The target is the tRNA-binding domain of the phenylalanine–tRNA ligase beta subunit from Mycoplasmoides gallisepticum.

Target sequence: FSMIDYLIIGKIFTIKKHPHAEKLNICSIQISDNKFINIISDSPNLFDQTKVLNKYVIVAMEGAELPNGITVINRDIRGMNSSGLLCSYADLNPQSSEYLSEYDSKNIIILDKANLGDTEVY

Starting minibinder: MTKKQLILERLISFLFFKKLVKKDKEDKDYKGLEQEFDEENDRVLLKKPGKKPKWINFEEYEKLQERFLRRIRERNERKKKKQ

Predicted starting complex, target first:
Amino acid sequence: FSMIDYLIIGKIFTIKKHPHAEKLNICSIQISDNKFINIISDSPNLFDQTKVLNKYVIVAMEGAELPNGITVINRDIRGMNSSGLLCSYADLNPQSSEYLSEYDSKNIIILDKANLGDTEVY
Amino acid sequence: MTKKQLILERLISFLFFKKLVKKDKEDKDYKGLEQEFDEENDRVLLKKPGKKPKWINFEEYEKLQERFLRRIRERNERKKKKQ
């Protein structure tokens, strides 16, 4: 099973600080026209909402086995549900920290232009 | 591999390299390089001040990526030997 089968394009709709965890953000991610999921993330660029709101992201759905050894599971994190993972450069390329700083490699990948929910072309 | 999978893999590769080039402050040949991925035609547009924009296919783009990464690795090895 390829990791790619579990990756989709989503759109950041809202970001709220986690009420019980200073470094966590609760993100509402649109994954299709009428479907939204919540993902909790500690990625540093989510704190600058002007650069990320309404932008497209790569979502790893439950079952994804990422190259960094992470298996994505849906779970509660400090009382709030998280249904997937917002992919950073480090999540998709383990060697990214050799070429980017540790800080930059942990940023969520932001796309200015993408197709919501799918990258299929015909 | 499906067309969907190929496009996503190439998009990820493109985004990583674009970020890497933007953050590298030391390479003069790549400084100021702007890059646009044309998913439909599987090619990358390279724009640099003072030069005409140039399309390269993704296979050529991958060779460019490998050359840049090698230059970074060699630079980092030289810095380690100075310590």
């Amino acid at each position: 099973f390829s990791m790619i089968d579990y990756l989709i394009i989503g759109k950041i709709f809202t970001i709220k600080k986690h009420p019980h965890a200073e470094k966590l953000n609760i993100c509402s991610i649109q994954i299709s026209d009428n479907k939204f999921i919540n993902i909790i993330s500690d990625s540093p660029n989510l704190f600058d909402q002007t650069k990320v709101l309404n932008k497209y992201v790569i979502v790893a759905m439950e079952g994804a086995e990422l190259p960094n050894g992470i298996t994505v599971i849906n779970r509660d994190i400090r009382g709030m549900n998280s249904s997937g993972l917002l992919c950073s450069y480090a999540d998709l390329n383990p060697q990214s920290s050799e070429y980017l700083s540790e800080y930059d490699s942990k940023n969520i990948i932001i796309l200015d232009k993408a197709n919501l929910g799918d990258t299929e072309v015909y | 591999m499906t067309k969907k999978q190929l496009i996503l893999e190439r998009l990820i590769s493109f985004l990583f390299f674009k970020k890497l080039v933007k953050k590298d402050k030391e390479d003069k040949d790549y400084k100021g390089l702007e890059q646009e991925f044309d998913e439909e035609n599987d090619r990358v547009l390279l724009k640099k001040p003072g030069k005409k924009p140039k399309w390269i296919n993704f296979e050529e783009y991958e060779k460019l990526q490998e050359r840049f990464l090698r230059r970074i690795r060699e630079r980092n090895e030289r810095k380690k030997k100075k310590q």

All structures and outcomes here are computed, so better and worse refer to predicted interface scores rather than measured affinities.

What happens if the binder changes K to L at position 19 and L to V at position 69? K19, in the first helix, lies against the target's Y89, L100 and D104, while L69, in the second, touches target Y99. The pair is predicted to bind worse. The variant cannot be placed reliably on the target, and neither mutation can be blamed alone.

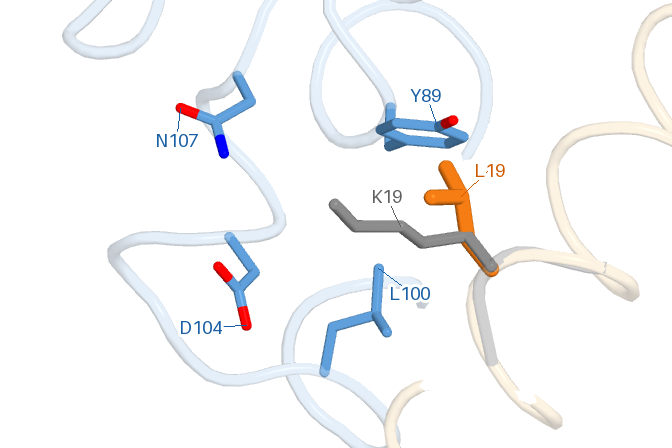
K to L at position 19, overlaid on the earlier pose, with the old side chain gray, the new one orange and target Y89, L100 and D104 blue. Each close-up shows one of several predicted models, with close polar atoms joined by dashes; the text counts only contacts that most of the models share.

How about I to F at position 12 with L to N at position 20? Both sit in the first helix, where I12 meets target L92 and L20 meets target Y99 and L100. The result is a predicted loss, with no trustworthy binding arrangement. Either a bulky ring or a polar amide could disturb these hydrophobic contacts.

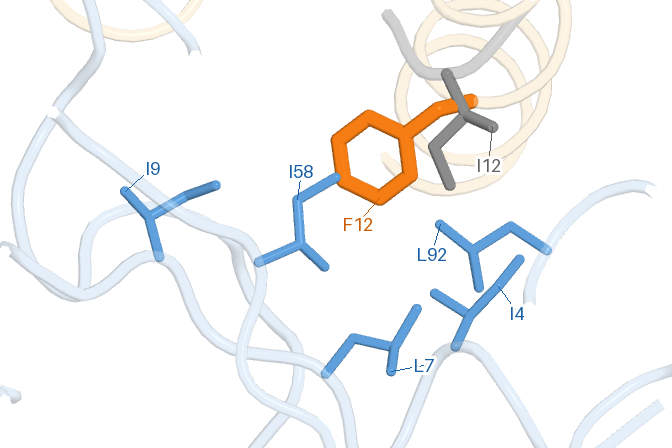
I to F at position 12, near target L7, I58 and L92.

What comes of F to K at position 16 with L to M at position 69? F16 nestles among the target's Y89, N93, S96, Y99 and L100, and L69 also leans on Y99. This variant is inferior by the score, and its placement is uncertain. Putting a charge where a ring was packed is a plausible cause, though the trial cannot separate the mutations.

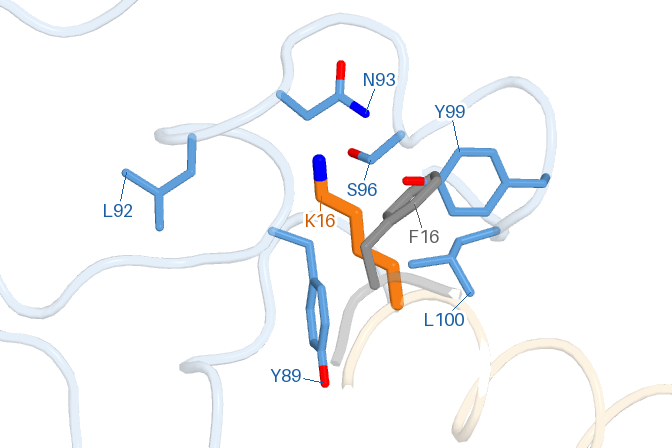
F to K at position 16, among target Y89, N93, Y99 and L100.

What about K to R at position 4 with E to P at position 39? K4, early in the first helix, only grazes target E120, and the loop residue E39 has no lasting contact. The answer is a large predicted gain, and both mutations carry forward. R4 hydrogen bonds to the backbone of target L7 and P39 brushes target L116, while F16 loses touch with target Y89. The hydrogen bond is an appealing explanation, but either mutation could contribute.

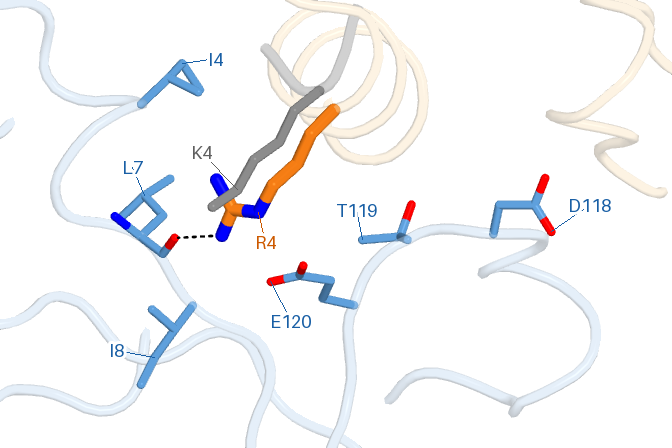
K to R at position 4, near target L7 and E120.

How does Q to W at position 5 compare with this new best design so far? Q5 rests on target I4 and hydrogen bonds to target D5. The variant is predicted to bind far worse. Tryptophan still reaches I4 but gives up the bond to D5, suggesting that packing alone is not enough here. Farther along the helix, K23 also loses its packing against target L100 and D104.

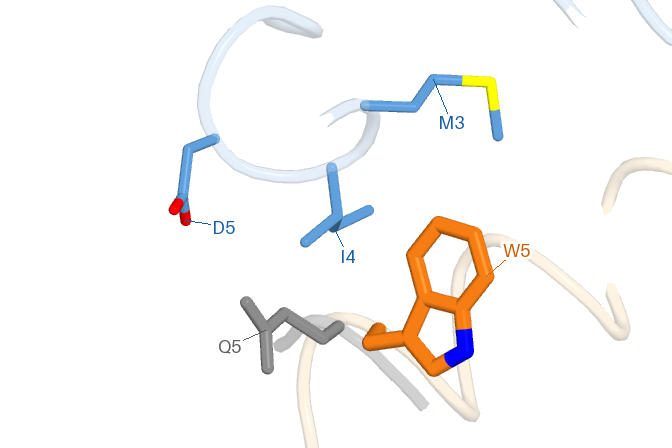
Q to W at position 5, beside target I4 and D5.

What does R to L at position 73 do? From the second helix, R73 both lies against target Y99 and hydrogen bonds to it. A large predicted loss follows, leaving no dependable model of the complex. Leucine is shorter and its side chain cannot hydrogen bond, which probably weakens the hold on the tyrosine.

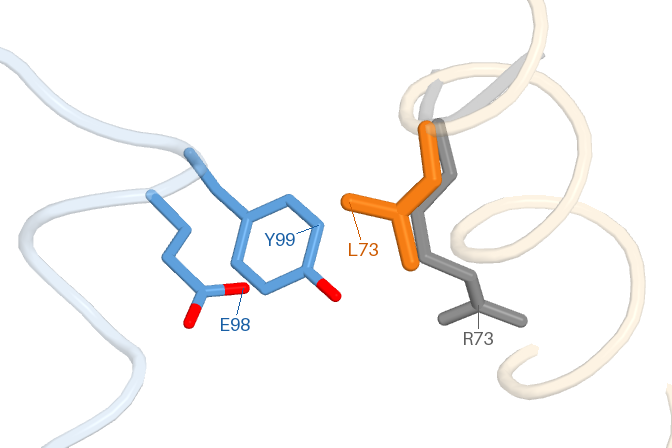
R to L at position 73, beside target E98 and Y99.

And R to F at position 4, where arginine bonds to the backbone of target L7? The variant is far inferior by the score. The ring settles against target I9 and T119, and the binder's L8 and I12 gain contact with target I58. Apparently this added packing cannot replace a hydrogen bond donor that reaches the backbone.

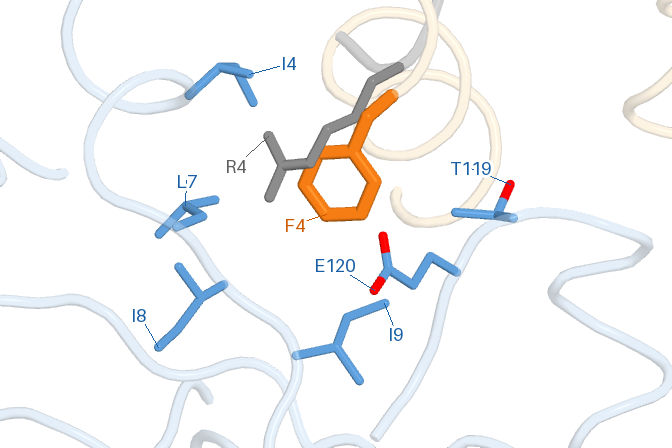
R to F at position 4, near target L7, I9 and T119.

What if Q to M at position 5 comes with K to Q at position 23? Q5 engages target I4 and D5, while K23 touches target L100 and forms a salt bridge with target D104. Together they are predicted to bind much worse. M5 touches I4 and D5 without a hydrogen bond, and Q23 trades the salt bridge for a bond to the backbone of target Y99. The missing D5 bond echoes the tryptophan trial, although both mutations remain suspects.

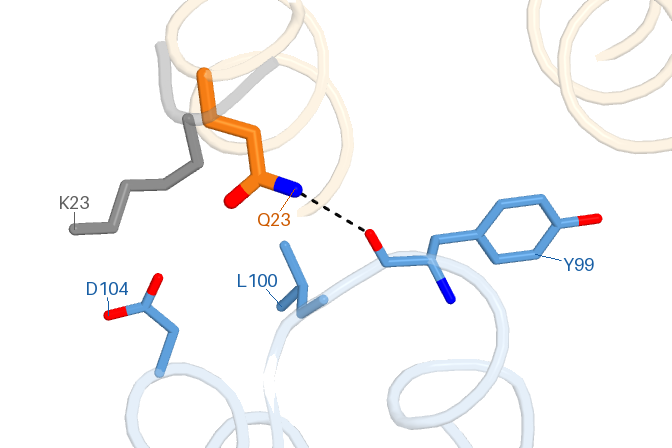
K to Q at position 23, near target Y99, L100 and D104.

How does I to M at position 72 fare? I72 is another second-helix residue resting on target Y99. The mutation brings a predicted loss. Methionine keeps that contact and P39 gains one with target G117, so the contacts do not explain the result.

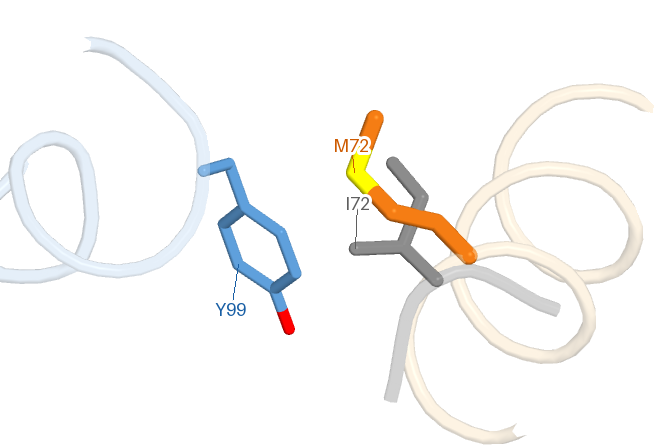
I to M at position 72, beside target Y99.

What follows from L to E at position 69, where leucine also sits against target Y99? This design is predicted to bind far worse. Glutamate still touches the tyrosine, but F16 loses contact with target L100. A carboxylate is costly to shield from water and probably suits this aromatic neighbor poorly.

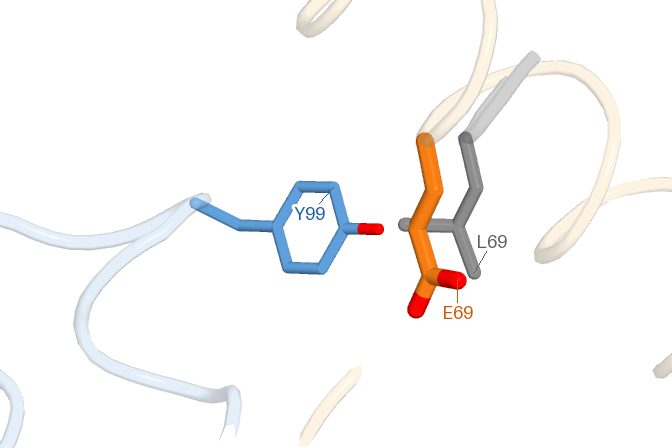
L to E at position 69, beside target Y99.

What about I to H at position 12, the binder's contact with target L92? The predicted loss is large, and the binder finds no convincing placement. Histidine, like the phenylalanine tried earlier in a pair, brings a ring to a site that may prefer a compact aliphatic side chain. Its polarity could add to the cost.

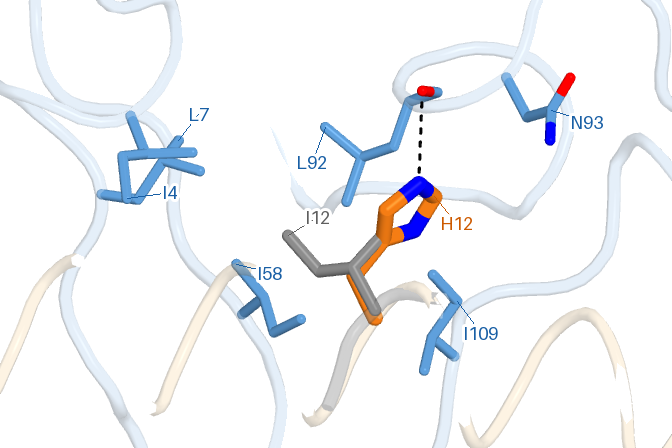
I to H at position 12, near target L7, I58 and L92.

Does L to M at position 8 change anything? In the best design so far, this first-helix leucine touches target L7. The variant is superior by the score, and the mutation is kept. M8 spans the target's I4, L7 and I9, probably because its flexible, unbranched chain follows the hydrophobic surface well. R4 also gains a hydrogen bond to the backbone of target I4, and L11 meets target L116.

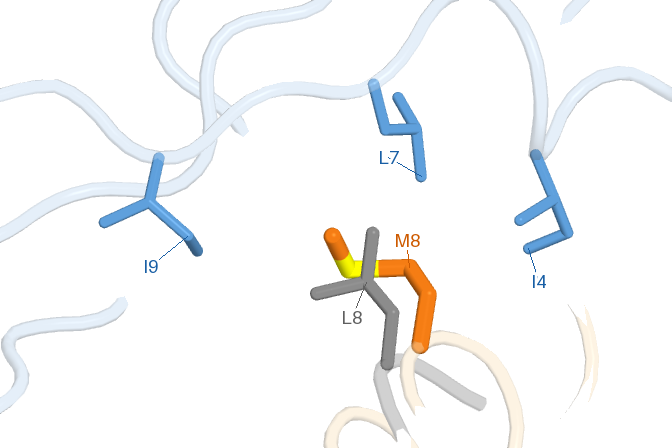
L to M at position 8, among target I4, L7 and I9.

What is the effect of K to R at position 23? The lysine lies on target L100 and pairs with target D104. Predicted binding is about the same, so lysine stays. Arginine preserves both interactions, and its extra packing against D104 seems to add little.

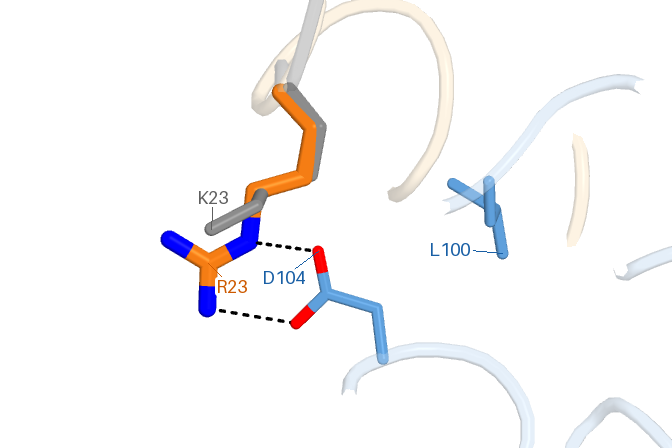
K to R at position 23, beside target L100 and D104.

How about L to V at position 20, where leucine meets target Y99 and L100? This one is predicted to bind better and becomes the best design so far. Valine keeps both partners, and the binder's N76 gains a hydrogen bond to the backbone of target E98. A smaller side chain that remains hydrophobic may let the second helix settle closer.

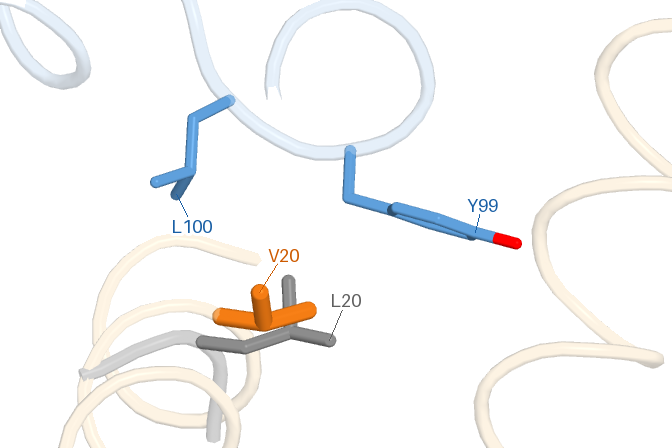
L to V at position 20, beside target Y99 and L100.

What happens with K to G at position 23, removing the side chain that meets target L100 and D104? The score is essentially unchanged, and lysine is retained. Glycine makes no lasting contact, but the binder's K19 now forms a salt bridge with D104, which may compensate. This tolerance hints that position 5 was the larger problem when it changed alongside position 23.

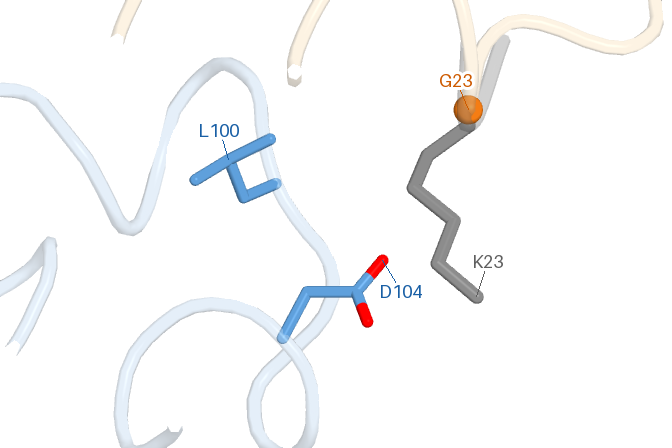
K to G at position 23, beside target L100 and D104.

What does F to R at position 16 do? Here the ring contacts the target's N93, S96, Y99 and L100. The variant is far inferior by the score. Of those partners, arginine keeps only N93. As the earlier lysine also suggested, a flexible, charged chain seems a poor substitute for a broad hydrophobic ring.

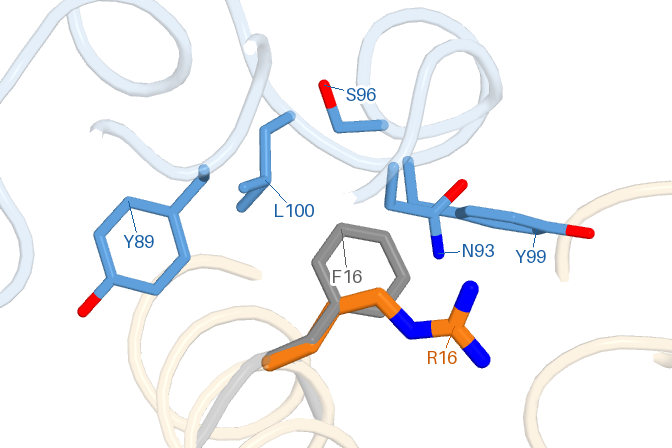
F to R at position 16, among target N93, S96, Y99 and L100.

And P to E at position 39, which restores the starting residue? The proline now rests on target L116 and G117. Predicted binding holds about level, and proline stays. Glutamate sits near the like charge of target D118 at no evident cost, which suggests that R4 supplied most of the gain when positions 4 and 39 changed together.

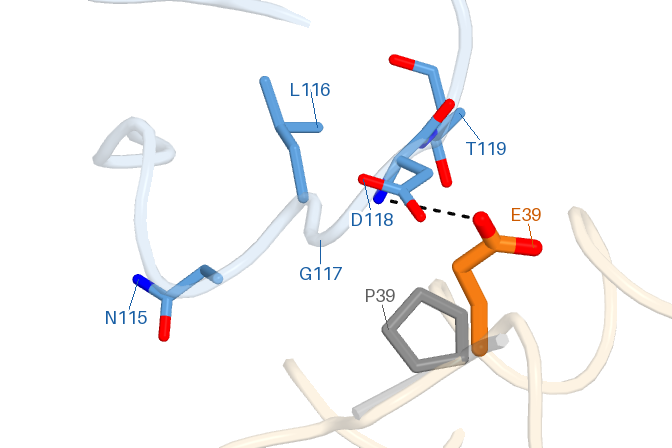
P to E at position 39, near target L116, G117 and D118.

The best design overall carries K to R at position 4, L to M at position 8, L to V at position 20 and E to P at position 39. It has a confidently modelled interface and is predicted to bind far better than the start.

Final sequence: MTKRQLIMERLISFLFFKKVVKKDKEDKDYKGLEQEFDPENDRVLLKKPGKKPKWINFEEYEKLQERFLRRIRERNERKKKKQ

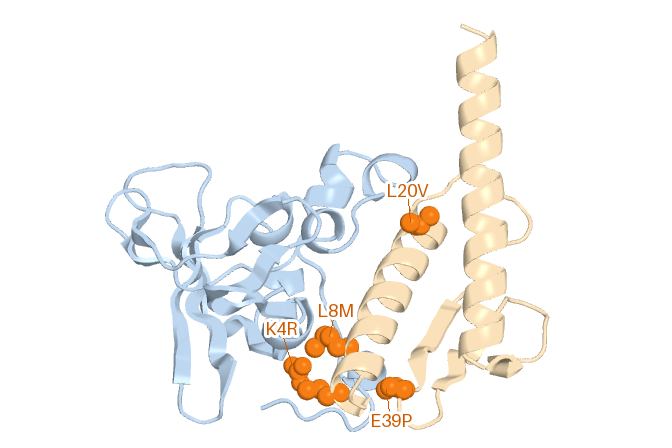
The final complex, with the target pale blue, the binder pale orange and the side chains that differ from the start as orange spheres.

For this target, the predictions favor a first helix with polar anchors at its start and a hydrophobic face beyond them. R4 reaches the backbone of target L7, and Q5 bonds to target D5. Along the face, they favor a flexible methionine at position 8 for target I4, L7 and I9, an aliphatic isoleucine at 12 for target L92, and a phenylalanine at 16 and small valine at 20 for target Y99 and L100. The second helix completes the hold on Y99 with hydrophobic L69 and I72 and hydrogen-bonding R73.

Binder positions 23 and 39 appear forgiving. The changes to avoid, by these predictions, are aromatic replacements for the anchors at 4 and 5, a ring at 12, charge at 16 or 69, methionine at 72 and loss of the hydrogen bond at 73.